Client: The target is a DUF7674 domain-containing protein from Cyanobacteriota, with this sequence: MKTITLDNLAIGLVEAVPELRSAYEAELEWWGDEQPGVHIIFGDIFNPYLISLLESDNQPERLKPVFNFLEELANHEDVQVQEVVAVTVCERLGDRAEWLAKARQYMGKTTLSFSQEMEAFWSRDAKPPQNGKMDKPTLSTSAT

The starting design is a 64-residue minibinder: PVFSERFQSMIKDIENALRKGYEEKGMTLDQAAEKLIKHFKETGHNQSAIDLAEYVLEELKKQQ

This is the structural model for those sequences.
Amino acid sequence: MKTITLDNLAIGLVEAVPELRSAYEAELEWWGDEQPGVHIIFGDIFNPYLISLLESDNQPERLKPVFNFLEELANHEDVQVQEVVAVTVCERLGDRAEWLAKARQYMGKTTLSFSQEMEAFWSRDAKPPQNGKMDKPTLSTSAT
Amino acid sequence: PVFSERFQSMIKDIENALRKGYEEKGMTLDQAAEKLIKHFKETGHNQSAIDLAEYVLEELKKQQ
Repeated sequence: MKTITLDNLAIGLVEAVPELRSAYEAELEWWGDEQPGVHIIFGDIFNPYLISLLESDNQPERLKPVFNFLEELANHEDVQVQEVVAVTVCERLGDRAEWLAKARQYMGKTTLSFSQEMEAFWSRDAKPPQNGKMDKPTLSTSAT
Repeated sequence: PVFSERFQSMIKDIENALRKGYEEKGMTLDQAAEKLIKHFKETGHNQSAIDLAEYVLEELKKQQ
């Protein structure tokens, strides 16, 4: 993978997963040829692709490279790149126990750590009474 | 909790999408948020993205 930055991460995704090129082109068209933020892109095109692989039988030749790419992002120096994996990808994988269990067979060490953090944050292991409610986030007012 | 720290970049992406609808596309903030949330539901986005879009909408309205 070439040097990934937040600005080129969507291009890097398509280079790592060429099957997503047509979905990426449709994504840009939907947004009026202006790329949305990478969390939106990954949620729109990458997560459905990954979930379809997890729901399919015997896709190790496709799953291994995908999770290797995710581990590269998880170990990236830019925390904002890391957050795409930790939040957008790992939270979604935790929506169903069967997805998560299979995904964890392929996760690298850092991706697994993010997954564990996210499951604890949402209390998915405990099935608490608050499952129908999300804690309200504190919106950070940017000084920039 | 540390929710806002881990989700900071997602919050920024959502804020930017709402501001673009409001500032560049002639929508109200409510209309921009409704369009984004509908899109998130149709594509099967993260639960947090939907909840954060609602939260960011209310925070931006306070700044108007």

How does it sit on the target?

Consultant: Every structure and binding outcome here is a prediction, with no measurement behind it. On helix 1, the binder's R6 forms a salt bridge with target E117, F7 lies against a hydrophobic patch, and S9, M10 and D13 gather around target H39. Helix 2 covers target W30, W31, I40 and D44. The following loop and the start of helix 3 reach target E91 and R92.

Client: Each round builds on the best design so far, the template. What does the substitution F7H do?

Consultant: It is predicted to be helpful, and joins the template. The phenylalanine rests against target V87, M118, F121 and W122. Histidine keeps the V87 contact and adds a hydrogen bond to target E91. A ring with a polar edge probably suits this spot, where a hydrophobic patch borders a carboxylate.

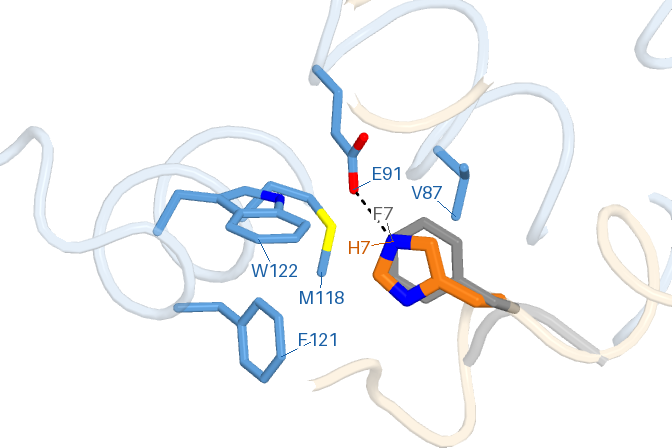
F7H, with the old side chain in gray, the new one in orange, and target V87, E91, M118, F121 and W122 in blue. Throughout, dashed lines are the polar contacts of just the one model drawn; some don't hold up in repeat predictions, and the text doesn't count them.

Client: How about F40H/N46M?

Consultant: That is a far poorer predicted binder, so the template stands. On helix 2, histidine only grazes target I40, which phenylalanine covers. In the loop, methionine trades a hydrogen bond to target E91 for packing against V87, T88, E91 and R92. Weaker hydrophobic contact or extra bulk in the loop could be responsible, but the two cannot be separated.

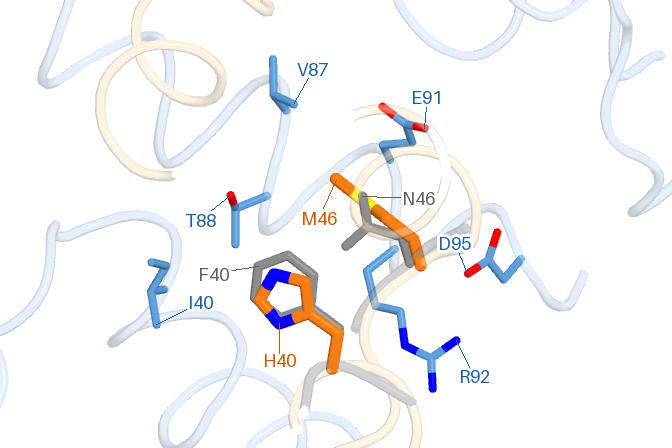
F40H/N46M with target I40, V87, T88, E91, R92 and D95.

Client: And L36R/Y55H?

Consultant: The pair is predicted to be harmless, but brings no gain and is not kept. Where leucine makes only light contact, arginine reaches from helix 2 to lie against target W30 and W31 and pair with E34. Histidine on helix 3 loses tyrosine's faint contact with target P137 and L139. The binder also shifts, and its own H39 loses packing against target W31 and D44, so gains and losses may cancel.

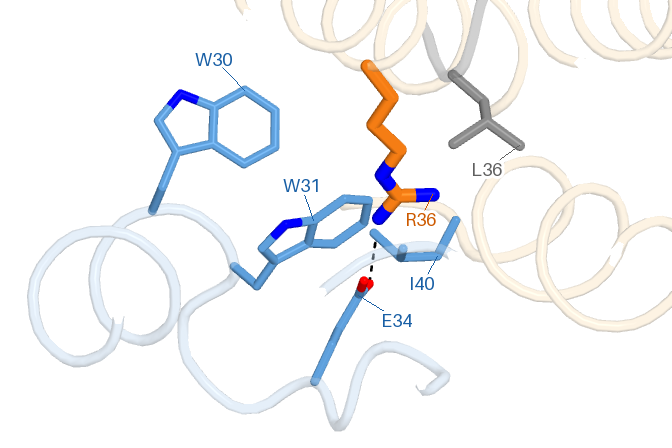
L36R beside target W30, W31, E34 and I40.

Client: What happens with P1D?

Consultant: It performs about the same in silico, and the template is unchanged. The binder's N-terminal proline just brushes target K136, and aspartate finds no lasting partner, so little seems to be at stake.

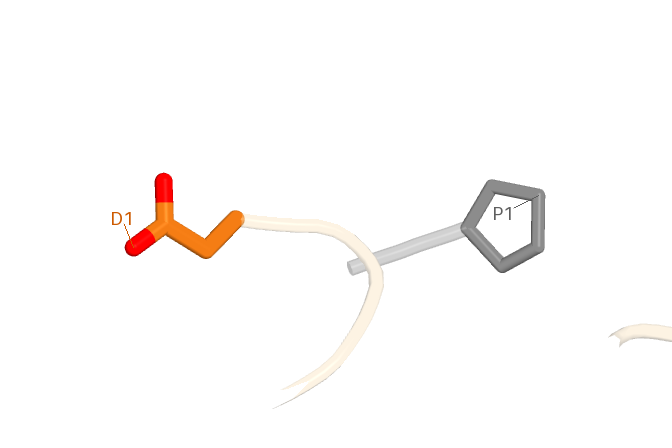
P1D, with the old binder laid onto the new pose and no target residue close enough to draw.

Client: What about K35N?

Consultant: This one underperforms in silico, so K35 stays. The lysine on helix 2 forms a salt bridge with target E34, whereas the shorter, neutral asparagine makes no stable contact. Removing a positive charge near this acidic target loop is a plausible cause.

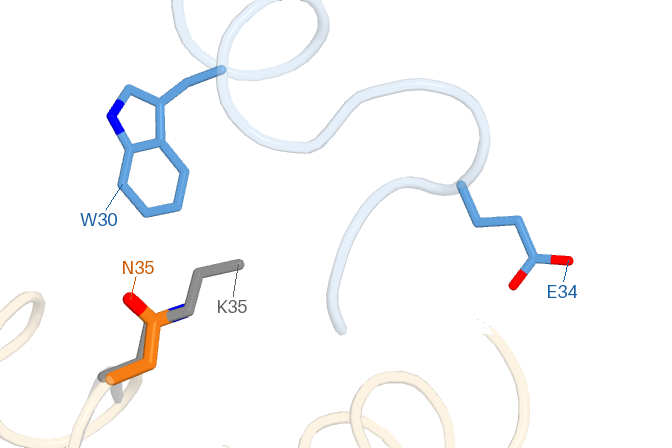
K35N with target W30 and E34.

Client: How does Q8H/D13I fare?

Consultant: It is predicted to be very harmful and is dropped. In the template, Q8 hardly reaches target E83, while D13 sits against target G37 and H39 and hydrogen-bonds to the backbone of V38 and H39. The variant cannot be placed reliably, so its contacts are unknown. Isoleucine's side chain cannot make those bonds, which makes D13I the likelier cause, though it is not tested alone.

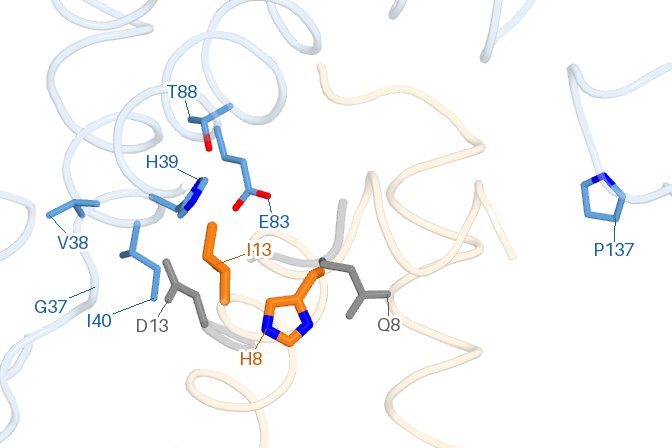
Q8H/D13I with target residues including G37, V38, H39, I40 and E83.

Client: And S4P/Q8K?

Consultant: The result is a poorer predicted binder, and neither substitution is kept. Proline, just before helix 1, touches target F121 as serine does, and lysine skims target E83 as glutamine does. The contacts do not explain the decline. Proline might restrict the backbone leading into the helix, but that is conjecture.

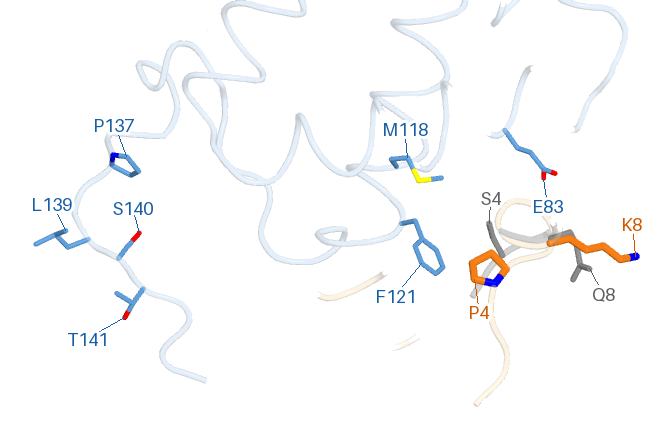
S4P/Q8K with target residues including E83, M118 and F121.

Client: What does L60H do?

Consultant: It comes out level in silico and is left behind. Neither side chain at this helix 3 position holds a contact with the target. The pose does shift, with binder S9 losing some contact with target Q80 and E83 and binder A17 meeting target W31, to no clear net effect.

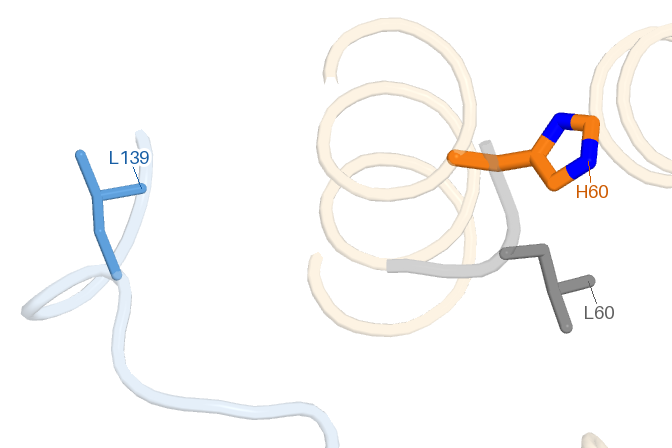
L60H with target L139.

Client: What comes of T43K/L52M?

Consultant: It outperforms the template in silico, and both substitutions carry forward. On helix 2, threonine's hydrogen bond to target D44 gives way to lysine packing against that residue. On helix 3, methionine just reaches target V87, where leucine has no stable contact. A positive charge near D44 or methionine's longer reach might contribute, but these modest changes do not settle which.

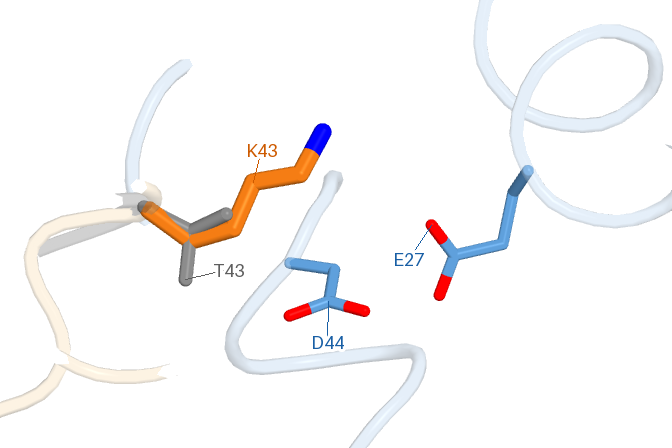
T43K with target E27 and D44.

Client: How does D13P compare?

Consultant: It is predicted to be harmful, so D13 remains. Proline still touches target G37, but loses aspartate's packing against H39 and its hydrogen bonds to the backbone of V38 and H39. A carboxylate is well suited to the exposed amides at the start of a target helix. Proline offers no equivalent, and may also distort the binder's helix 1.

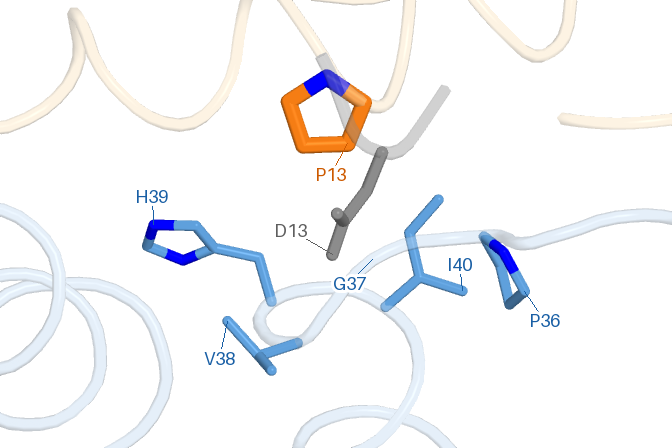
D13P beside target P36, G37, V38, H39 and I40.

Client: And V2I/D13E?

Consultant: Those are predicted to be harmless, without displacing the template. Isoleucine, like valine, only skirts target F121 and W122. Glutamate preserves aspartate's backbone hydrogen bonds and adds one to target I40, although binder M10 loses its backbone bond to target H39. Position 13 appears to accept either length of acidic side chain.

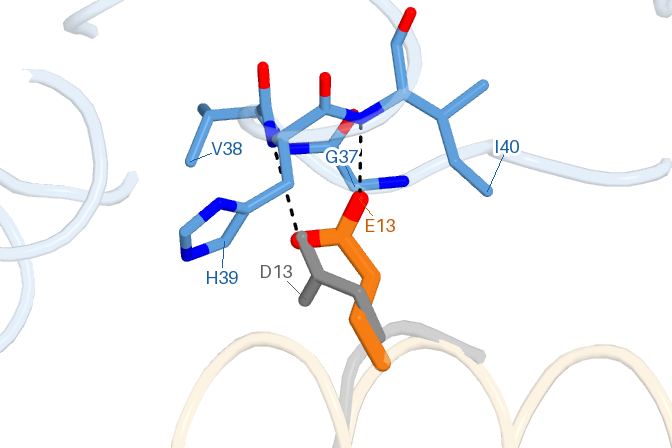
D13E with target G37, V38, H39 and I40.

Client: What about S4T/S9K?

Consultant: It underperforms by a wide margin in silico and is discarded. Threonine retains serine's contact with target F121. At position 9, however, serine hydrogen-bonds to target H39 and E83 and nestles against Q80, while lysine merely leans on H39. The binder shifts, and its M10 and D13 each lose an interaction with target H39. The likeliest reading is that lysine is too long for this polar site, though S4T may contribute.

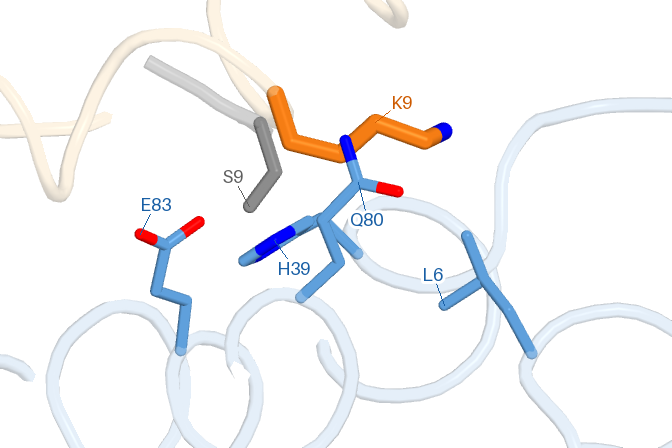
S9K with target L6, H39, Q80 and E83.

Client: How does K20Y/N46T do?

Consultant: This is a better predicted binder and becomes the template. On helix 1, lysine bonds to the backbone of target D33 and touches E34, while tyrosine hydrogen-bonds to D33 and lies against both. In the loop, threonine exchanges asparagine's hydrogen bond to target E91 for packing against E91 and R92. The added packing at either site may outweigh the loss of that bond and of binder K35's salt bridge to target E34.

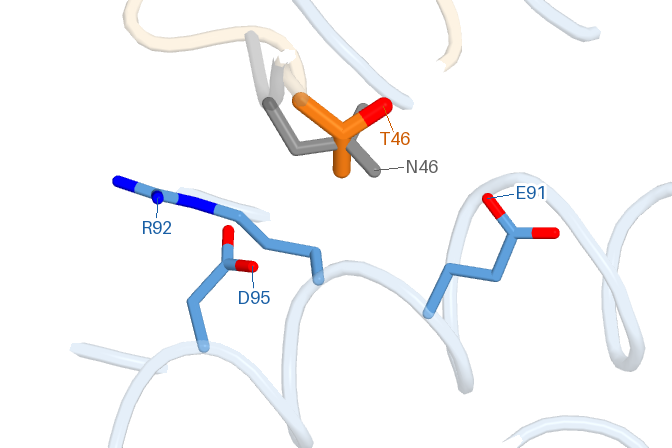
N46T with target E91, R92 and D95.

Client: And S9Q/Y20K?

Consultant: Together they are predicted to be harmful, and the template holds. Glutamine bonds to target Q80 but gives up serine's hydrogen bonds to H39 and E83. Lysine still lies against target D33 and E34, bonding to the D33 backbone. A longer residue at position 9 again seems to disturb the polar network, but removing the tyrosine could also matter.

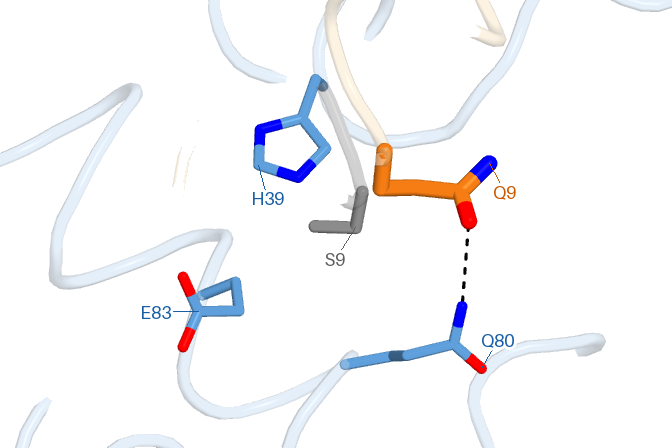
S9Q with target H39, Q80 and E83.

Client: What is the effect of Q8M/A17L?

Consultant: Predicted binding is about unchanged, so neither is adopted. Methionine stays as marginal to target E83 as glutamine. Leucine on helix 1 reaches target W31, Q35 and P36, where alanine only brushes E34 and I40. Meanwhile binder D13 loses its hold on target G37 and V38, which may offset the new packing.

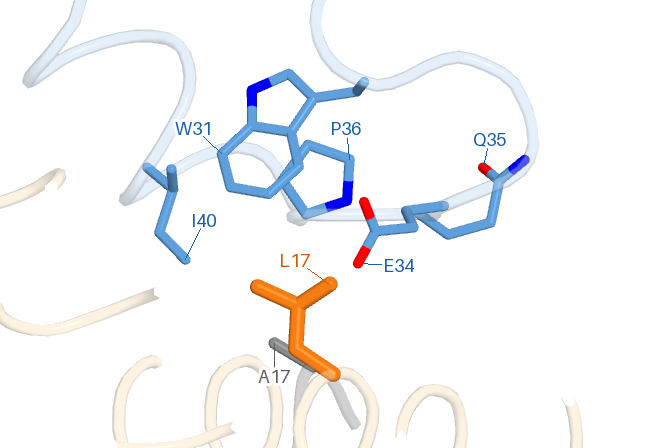
A17L with target W31, E34, Q35, P36 and I40.

Client: How about M10G/K43A?

Consultant: The pair is predicted to be harmless, though it is not carried forward. Glycine loses methionine's packing against target H39 but keeps the backbone hydrogen bond, and alanine touches target D44 as lysine does. Neither long side chain seems essential, which weakens the idea that lysine's charge explains the gain from T43K/L52M.

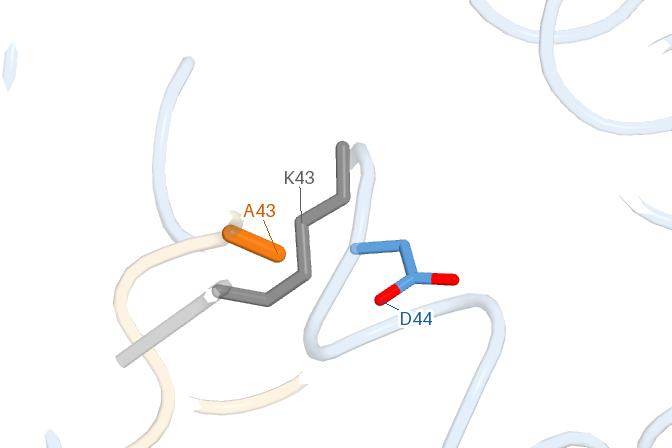
K43A with target D44.

Client: And Q8K alone?

Consultant: It roughly matches the template in silico, and Q8 stays. Both side chains make only glancing contact with target E83. This points to S4P as the likelier problem in S4P/Q8K, although that round uses an earlier template.

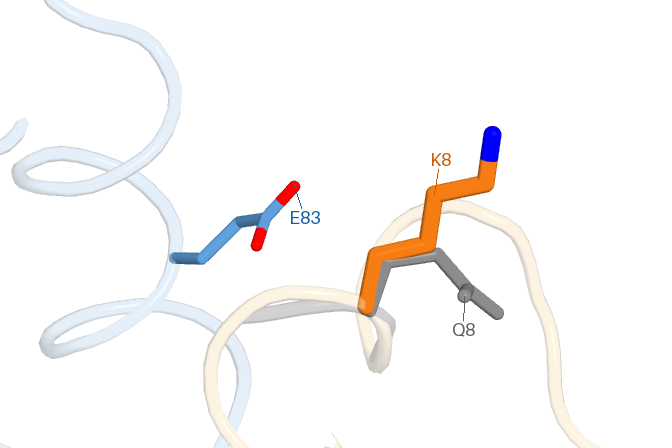
Q8K with target E83.

Client: Which design is best overall?

Consultant: The one carrying F7H/K20Y/T43K/N46T/L52M: PVFSERHQSMIKDIENALRYGYEEKGMTLDQAAEKLIKHFKEKGHTQSAIDMAEYVLEELKKQQ

It is a far better predicted binder than the starting design, and its interface is modelled with confidence.

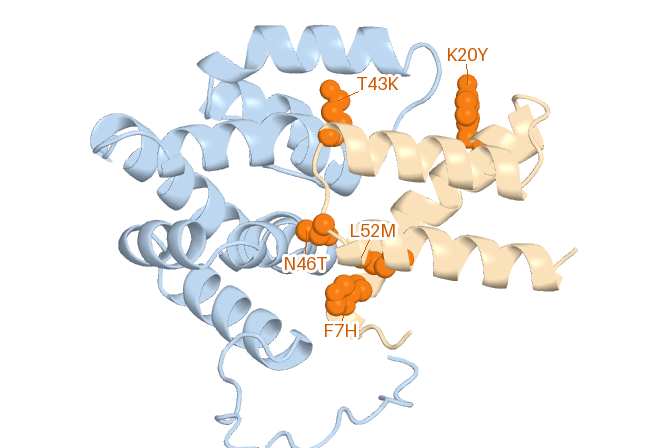
The whole final complex, with the target in pale blue, the binder in pale orange and the side chains that differ from the start as orange spheres.

Client: So what does this target want from a binder?

Consultant: The predictions favor a close polar fit around target H39, with a small hydrogen-bonding serine at binder position 9 and aspartate or glutamate at 13 to meet the target backbone. At 7 they prefer histidine to phenylalanine, probably because it both packs and bonds to target E91. That is the only gain traced to a single substitution.

They also favor tyrosine at 20 with compact threonine at 46, and lysine at 43 with methionine at 52, though each is supported only as a pair. Lysine is preferred to asparagine at 35, near the target's acidic loop. The modelled interface further includes binder R6 paired with target E117, binder F40 against target I40, and binder H39 and H45 bonded to target D44.

Binder positions 1, 2, 8 and 60 appear tolerant, and extra contacts from 17 or 36 bring no net gain in the pairs tested. The predictions argue against losing the carboxylate at 13 and, less directly, against long side chains at 9, proline at 4, and histidine at 40 combined with methionine at 46.